Designing a nanobody against the sulfurtransferase TusA

The starting design is a 113-residue nanobody (VHH) that rests against the β-strands of TusA, a sulfurtransferase from Buchnera aphidicola. All structures and binding effects described here are computed, and none has been measured.

Target sequence: MKINQIKILNLLGLKCPIPIMQLKNKIRTMKKKEKLIVLSDDIYSKREIMLFCNCMGHNIIQITYKKKIIKYYIERQ

Starting nanobody: DVQLVESGGGLVQPGGSLRLSCAASESIADFALLAWYRQGPGEQRELVAVIIDEGLTDYADSVKGRFTISRDNAKNMVYLLMSNLRPEDTAVYYCNRNDGNPWGQGTQVTVSS

Predicted structure:
Amino acid sequence: MKINQIKILNLLGLKCPIPIMQLKNKIRTMKKKEKLIVLSDDIYSKREIMLFCNCMGHNIIQITYKKKIIKYYIERQ
Amino acid sequence: DVQLVESGGGLVQPGGSLRLSCAASESIADFALLAWYRQGPGEQRELVAVIIDEGLTDYADSVKGRFTISRDNAKNMVYLLMSNLRPEDTAVYYCNRNDGNPWGQGTQVTVSS
């Protein structure tokens, strides 16, 4: 049984509130300890994404920003 | 669209090693994410390794400790070093940017039981 699979969610070109909606839907399909890499170019969604992860207890491993792309590395709890 | 051409596959015995290569048609220095996927017979394509920028790598549990992803920006190459190969690693291997870029033809790895 695979426990710590890595998934990628491409949200490039999407604007608030679509990125947080798709993140919520994607995480619902994941198992505990699975990791998700989220790609976004919408800086206005960052607060909502971070609040969602904090409220739900999902671990934000790292956030990086390069060439207008924000990468959220998240572990579902 | 960037062409990504996979190579280095072949037939190996269990416990063997291979290094897969992914050649890009343009500079990979600005690619935020590069990943290796594999698709076994009758299965869906699955992510096996990812490299984010220059520093963050991660692996599927089934290959952790056996596979190593790396990139060489000067050569526009991404690599997957596979060691201690098992029959269940038999698959077509693909590299991709995961930003909507088309899939390449892949490279076949066959590990005989």
């Amino acid at each position: 049984m695979k426990i710590n699979q890595i998934k990628i969610l491409n949200l490039l070109g999407l604007k608030c509130p679509i990125p947080i909606m798709q993140l919520k839907n994607k995480i619902r399909t994941m198992k505990k300890k699975e990791k998700l890499i989220v790609l976004s170019d919408d800086i206005y969604s960052k607060r909502e994404i971070m609040l969602f992860c904090n409220c739900m207890g999902h671990n934000i491993i790292q956030i990086t920003y390069k060439k207008k792309i924000i990468k959220y590395y998240i572990e579902r709890q | 669209d960037v062409q990504l051409v996979e190579s280095g596959g072949g037939l190996v015995q269990p416990g063997g090693s291979l290094r897969l290569s992914c050649a890009a048609s343009e500079s990979i220095a600005d690619f935020a994410l590069l990943a290796w996927y594999r698709q076994g017979p009758g299965e869906q394509r699955e992510l096996v390794a990812v490299i984010i920028d220059e520093g963050l790598t991660d692996y599927a549990d089934s290959v952790k400790g056996r596979f190593t992803i790396s990139r060489d920006n000067a050569k526009n190459m991404v690599y997957l070093l596979m060691s201690n190969l098992r029959p269940e690693d038999t698959a077509v291997y693909y590299c991709n940017r995961n930003d909507g870029n088309p899939w390449g033809q892949g490279t076949q790895v066959t590990v005989s039981s």

Residues are numbered sequentially along each chain, without an antibody numbering scheme. The binder's Leu33, Leu47, Val50, Ile52 and Asn98 cover a hydrophobic patch formed by the target's Ile6, Ile8 and Ile37, while its Leu56 lies against target Tyr73. Around this patch, binder Asp30, Asp53 and Asp58 form salt bridges with target Lys67, Lys71 and Lys35, respectively. Each step mutates the current lead, which is the best design so far, and is compared with it.

1. What do L56E in CDR2 and N98I in CDR3 do? Result: The variant scores below the starting design. In the binder, Leu56 touches target Tyr73 and Asn98 touches target Ile8. Isoleucine seems a natural partner for Ile8, whereas glutamate puts a charge beside an aromatic ring. The variant has no reliable pose, so neither effect can be traced.

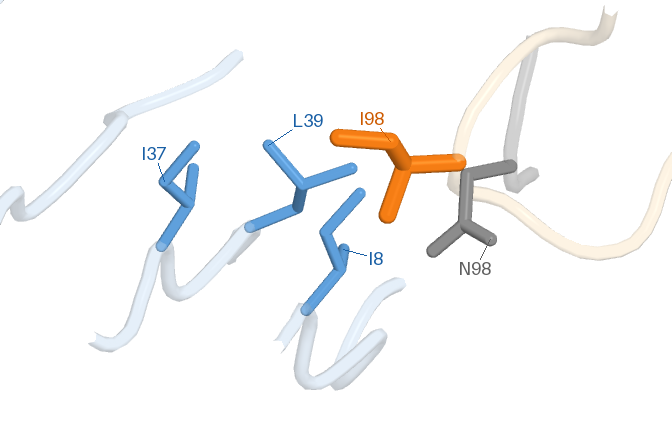
N98I near target Ile8, Ile37 and Leu39, overlaid on the earlier pose, with the old side chain gray, the new one orange and target residues blue. In every panel, a dashed line is a polar contact in that particular model; some don't hold up in repeat predictions, and the text doesn't count them.

2. How do F31Y and L33P in CDR1 fare with L56F in CDR2? Result: Predicted affinity is lower. Binder Phe31 has no steady contact to lose, but Leu33 covers target Ile8 and Ile37, and Leu56 meets target Tyr73. The replacements remain largely hydrophobic, yet the binder cannot be placed with confidence, and the contacts do not explain why.

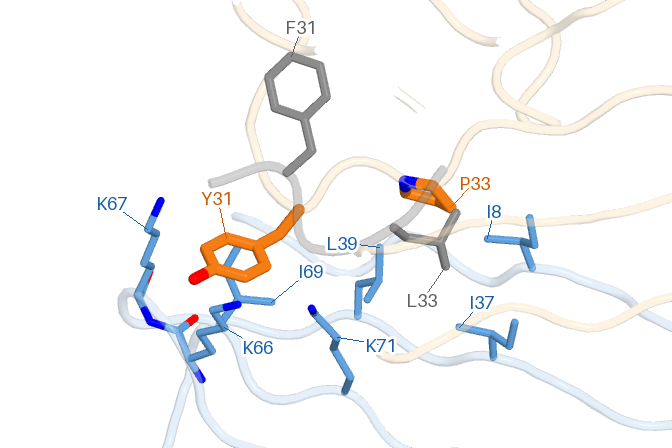
L33P and F31Y with target Ile8, Ile37, Leu39 and Ile69.

3. What follows from L33M in CDR1 plus L56Y and D58G in CDR2? Result: The set is predicted to be deleterious, and its pose is uncertain. Glycine removes a side chain that pairs with target Lys35, hydrogen-bonds to Tyr73 and touches Ile6. That is a plausible cost, though the other two mutations may contribute.

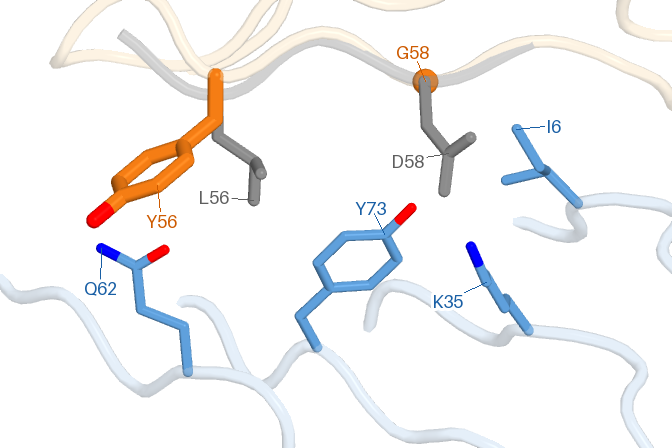
L56Y and D58G overlaid on the earlier pose, near target Ile6, Lys35 and Tyr73.

4. What happens with two CDR1 prolines, A29P and L33P? Result: The pair scores above the starting design and becomes the current lead. Pro29 gives up a faint contact with target Lys66, while Pro33 keeps target Ile8 and Ile37 and adds Leu39. The pose shifts: binder Ile52 stops packing against target Lys71, but Phe31 now reaches target Leu12 and Ile69 and makes a backbone hydrogen bond to Lys71. Proline restricts the backbone, so the pair may hold CDR1 in a shape that fits this surface.

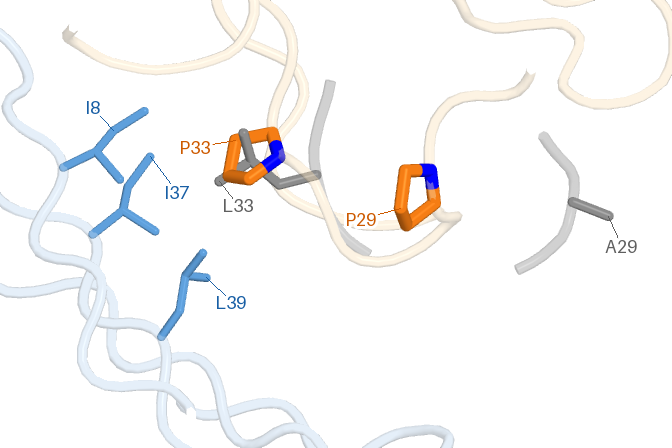
L33P and A29P with target Ile8, Ile37 and Leu39.

5. What is the effect of F31M in CDR1 with D53S and D58A in CDR2? Result: Predicted affinity is much lower, with no dependable pose. In the current lead, Asp53 pairs with target Lys66 and Lys71 and hydrogen-bonds to Thr64, while Asp58 pairs with target Lys35. Removing both charges probably suits this lysine-rich surface poorly, and the ring that meets target Leu12 and Ile69 goes too.

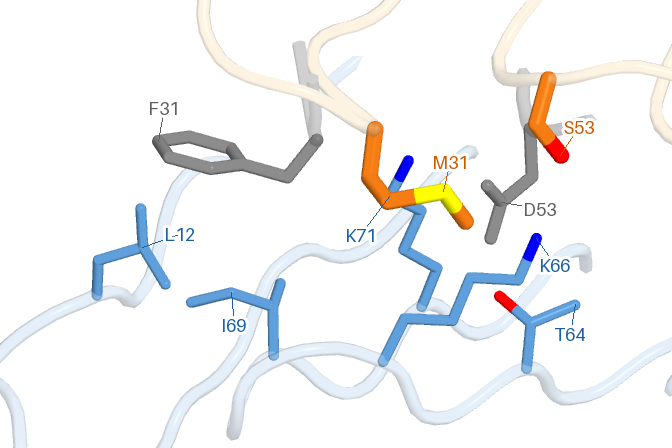
F31M and D53S overlaid on the earlier pose, near target Leu12, Thr64, Lys66 and Lys71.

6. How does the binder respond to I52T in CDR2 and D99S in CDR3? Result: It scores far below the current lead, and no clear pose emerges. Binder Ile52 nestles against target Ile37 and Tyr73, where the smaller, more polar threonine may fit less well. Asp99 only grazes target Ile8, so its part is harder to judge.

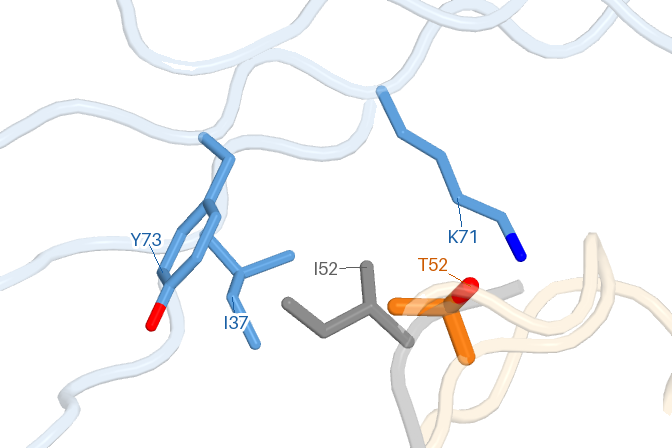
I52T overlaid on the earlier pose, near target Ile37, Lys71 and Tyr73.

7. What about I52S and L56R, both in CDR2? Result: The pair is predicted to be strongly deleterious. Serine offers little nonpolar surface to target Ile37 and Tyr73. Arginine replaces a leucine lying against target Gln62 and brings positive charge toward a face already rich in lysine. Either could explain why the pose is unresolved.

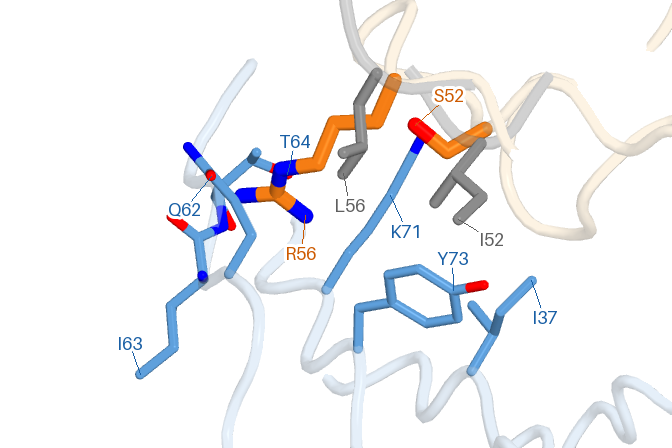
I52S and L56R overlaid on the earlier pose, near target Ile37, Gln62 and Tyr73.

8. Where do P33G in CDR1 and N98R in CDR3 take the design? Result: Predicted affinity is far lower, and the placement is unreliable. Glycine removes the proline ring from target Ile8, Ile37 and Leu39 and may loosen the loop. Binder Asn98 only brushes target Ile8, but arginine would put a long, charged group beside that hydrophobic patch.

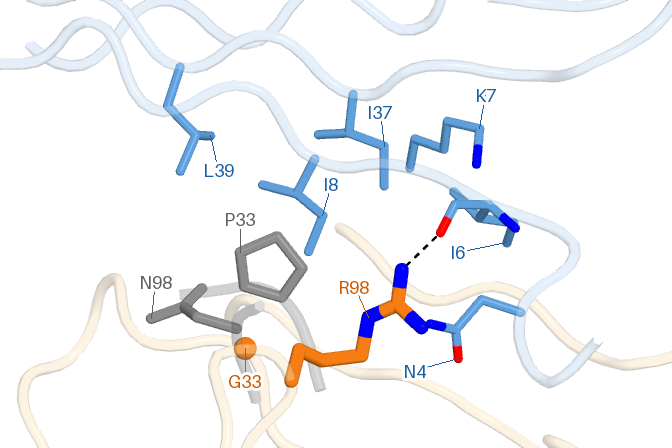
N98R and P33G with target Ile6, Ile8, Ile37 and Leu39.

9. What comes of F31Y in CDR1, E54D in CDR2 and D99N in CDR3? Result: The trio scores far below the current lead and lacks a settled pose. Tyrosine keeps the ring that meets target Leu12 and Ile69. Aspartate shortens the side chain that pairs with target Lys66, and asparagine removes a negative charge near target Ile8. These modest changes offer no clear explanation for so large a drop.

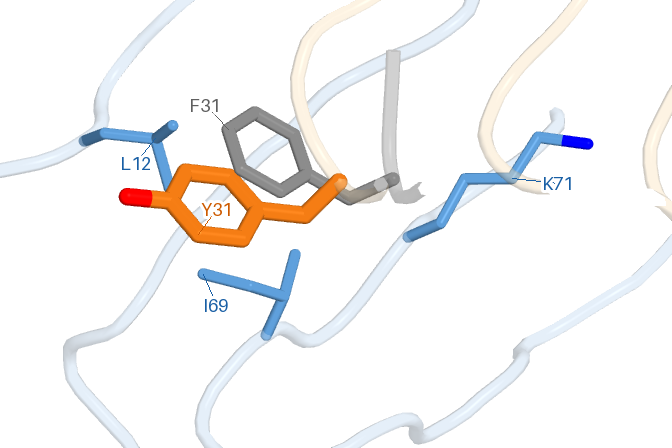
F31Y with target Leu12, Ile69 and Lys71.

10. How does P33Y in CDR1 combine with V50H and D58V in CDR2? Result: The combination is predicted to be highly deleterious, with no trustworthy pose. Binder Pro33 and Val50 sit compactly on the target's isoleucine patch, which larger rings may crowd. Valine at 58 also cannot reproduce the salt bridge to target Lys35 or the hydrogen bond to Tyr73.

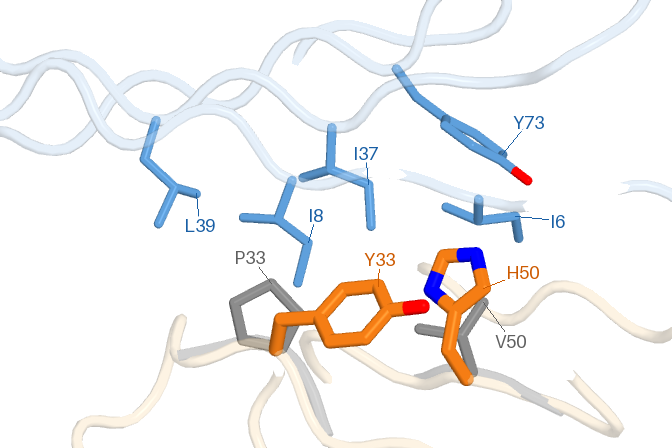
P33Y and V50H overlaid on the earlier pose, near target Ile6, Ile8, Ile37 and Leu39.

11. What do F31Y in CDR1, L56F in CDR2 and N98V in CDR3 do together? Result: Predicted affinity is much higher, and this variant becomes the current lead. Tyr31 keeps the contacts of phenylalanine and adds target Leu39. Phe56 spreads from target Gln62 to Thr64 and Tyr73. Val98 turns a glancing contact into hydrophobic packing with target Ile6 and Ile8, and the neighboring Asp99 now rests on Ile8 and hydrogen-bonds to its backbone. Broader coverage probably explains the gain, but no one mutation can take the credit. F31Y and L56F both appear in step 2, which suggests that context matters.

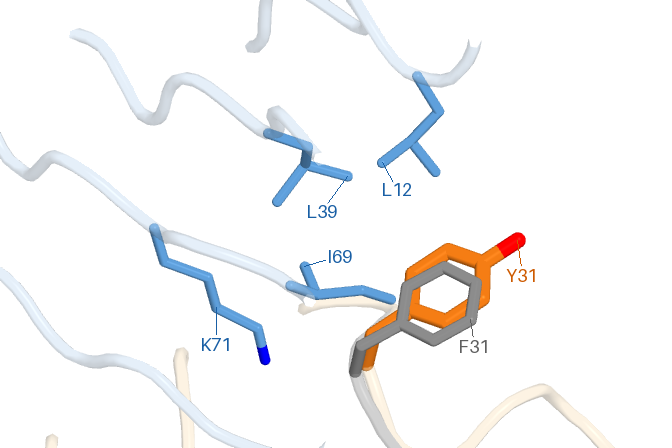
F31Y with target Leu12, Leu39, Ile69 and Lys71.

12. What happens with I52W and F56I in CDR2 and D99Y in CDR3? Result: The variant scores far below the current lead and cannot be placed reliably. Tryptophan may be too large for the space by target Ile37 and Tyr73, while isoleucine lacks the flat ring that spans target Gln62, Thr64 and Tyr73. Tyrosine may also disturb the hydrogen bond to the backbone of target Ile8.

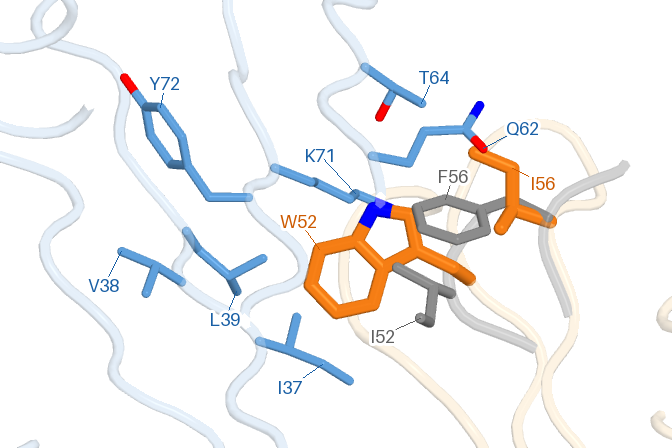
I52W and F56I overlaid on the earlier pose, near target Ile37, Gln62 and Thr64.

13. How do F56L in CDR2 and D99W in CDR3 fare? Result: Predicted affinity is much lower. Leu56 keeps target Gln62 and Tyr73 but loses Thr64. Trp99 touches target Ile8 and Leu39 but gives up the hydrogen bond. The pose shifts, parting binder Tyr31 from Leu39 and costing framework Glu43 its salt bridge, and Glu46 its packing, with target Lys2. The new hydrophobic contact apparently cannot offset these losses.

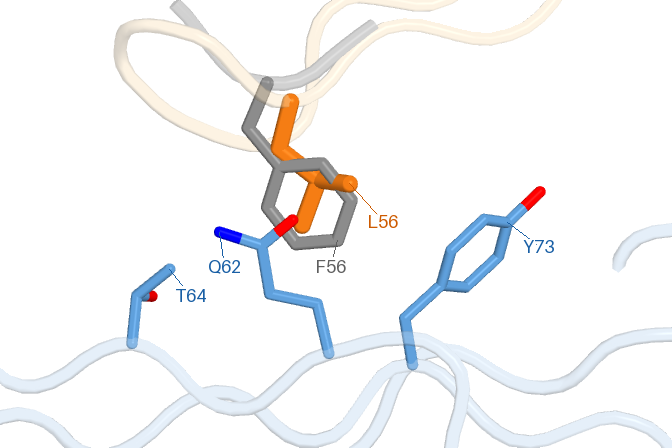
F56L with target Gln62, Thr64 and Tyr73.

14. What follows from Y31W in CDR1 with V50T and D53Y in CDR2? Result: The set is predicted to be strongly deleterious, and the binder adopts a different pose. Trp31 only skims target Leu12 and Ile69, and Thr50 meets target Ile8 instead of Ile6. Tyr53 lies against target Lys67 and Ile69, without the aspartate's bonds to Thr64 and Lys71. The larger rings seem not to preserve the earlier fit.

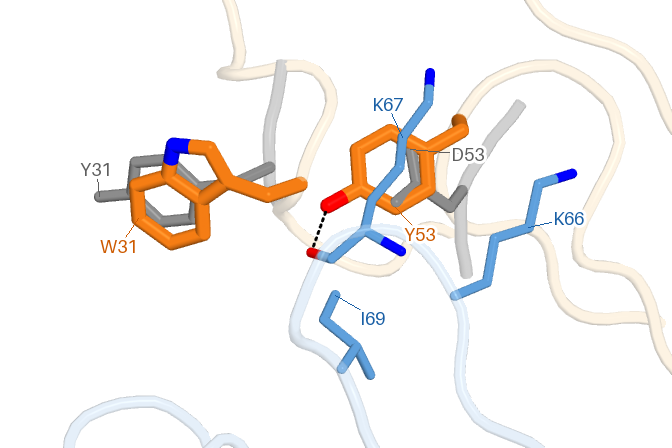
D53Y and Y31W near target Lys66, Lys67 and Ile69, with the old binder overlaid on the new pose.

15. What is the effect of V50F and D58I in CDR2 with D99Y in CDR3? Result: The variant scores far below the current lead, with an uncertain pose. Phenylalanine may crowd target Ile6. The other mutations remove aspartates that bond to target Lys35, Tyr73 and the Ile8 backbone, and added hydrophobic bulk is probably a poor substitute.

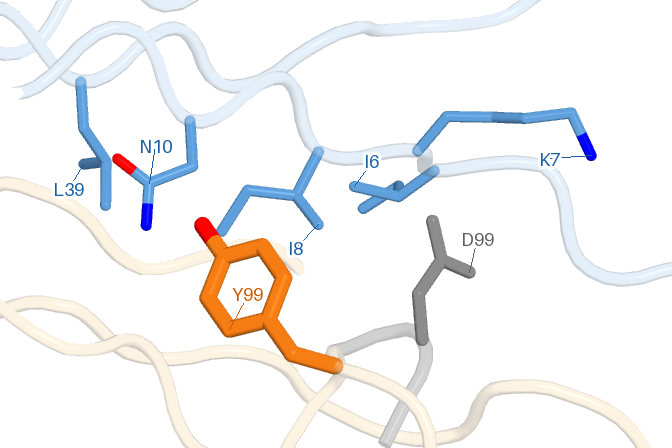
D99Y overlaid on the earlier pose, near target Ile8, Asn10 and Leu39.

16. What about Y31T and P33G in CDR1 with F56K in CDR2? Result: Predicted affinity is far lower, and no firm pose is found. The binder loses the rings that cover target Leu12, Leu39 and Ile69 (Tyr31), Ile8 and Ile37 (Pro33), and Gln62, Thr64 and Tyr73 (Phe56). The new lysine may also be repelled by the target's own.

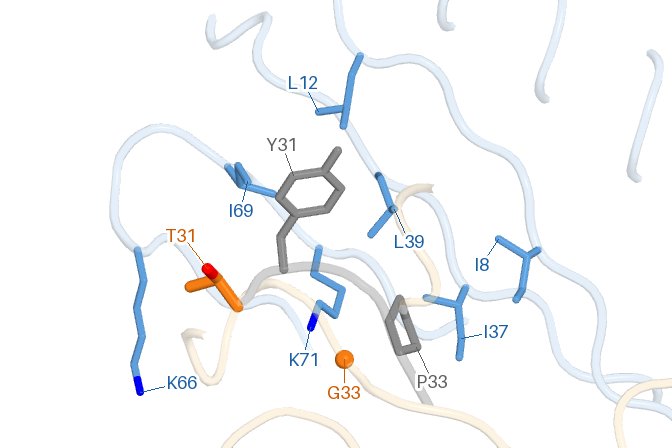
Y31T and P33G with target Ile8, Leu12, Ile37, Leu39 and Ile69.

17. How does the design respond to D53M and F56M in CDR2? Result: The pair is predicted to be deleterious. In a different pose, Met53 touches target Lys66, Lys67 and Ile69 but lacks the bonds to Thr64 and Lys71. Met56 leaves target Gln62 and Tyr73 and lies along Thr64, Lys66, Ile69 and Lys71. Flexible methionines find contacts, but apparently less useful ones than those of a charge and a ring.

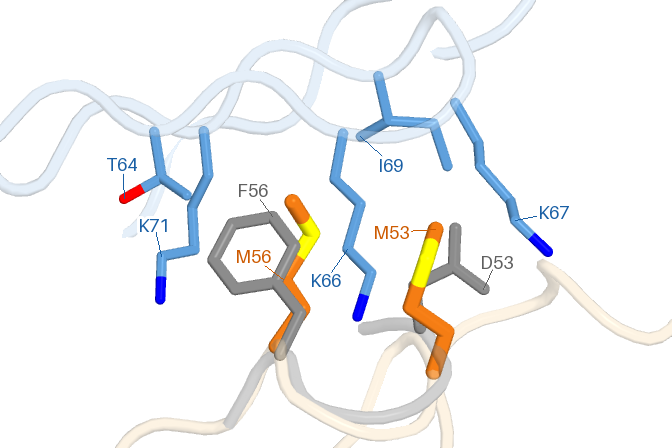
F56M and D53M near target Thr64, Lys66, Ile69 and Lys71, with the old binder overlaid on the new pose.

The best design overall comes from step 11 and carries A29P, F31Y, L33P, L56F and N98V. Its predicted affinity is far higher than that of the starting design, although confidence in the modelled interface is only moderate.

Final nanobody: DVQLVESGGGLVQPGGSLRLSCAASESIPDYAPLAWYRQGPGEQRELVAVIIDEGFTDYADSVKGRFTISRDNAKNMVYLLMSNLRPEDTAVYYCNRVDGNPWGQGTQVTVSS

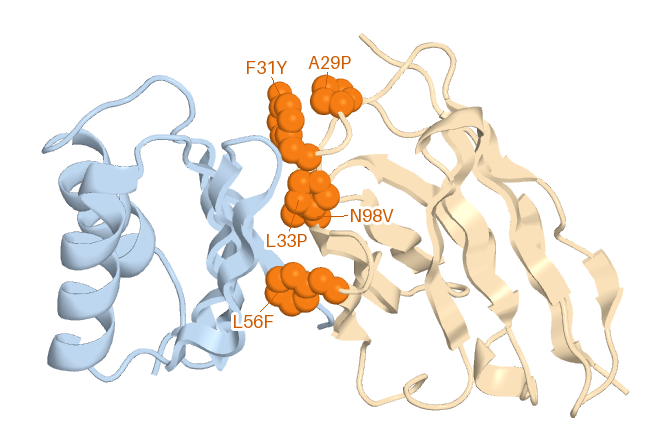
The whole final complex, with the target pale blue, the binder pale orange and the side chains that differ from the start as orange spheres.

What does TusA want from a binder? Every step changes several residues, so preferences at single positions are inferences. The predictions favor compact hydrophobic side chains over the target's Ile6, Ile8 and Ile37, supplied by binder Pro33, Leu47, Val50, Ile52 and Val98. They favor an aromatic ring on either side: Tyr31 against target Leu12, Leu39 and Ile69, and Phe56 against target Gln62, Thr64 and Tyr73.

Around the rim, they favor acidic residues. Binder Asp53 pairs with target Lys71, Asp58 with Lys35, Glu54 with Lys66, Asp30 with Lys67, and Glu43 and Glu46 with Lys2, while Asp99 hydrogen-bonds to the backbone of target Ile8. The predictions argue against replacing the aspartates at 53, 58 and 99, adding positive charge at 56 or 98, putting glycine at 33, placing bulky aromatics at 33, 50 or 52, and using small polar residues at 52.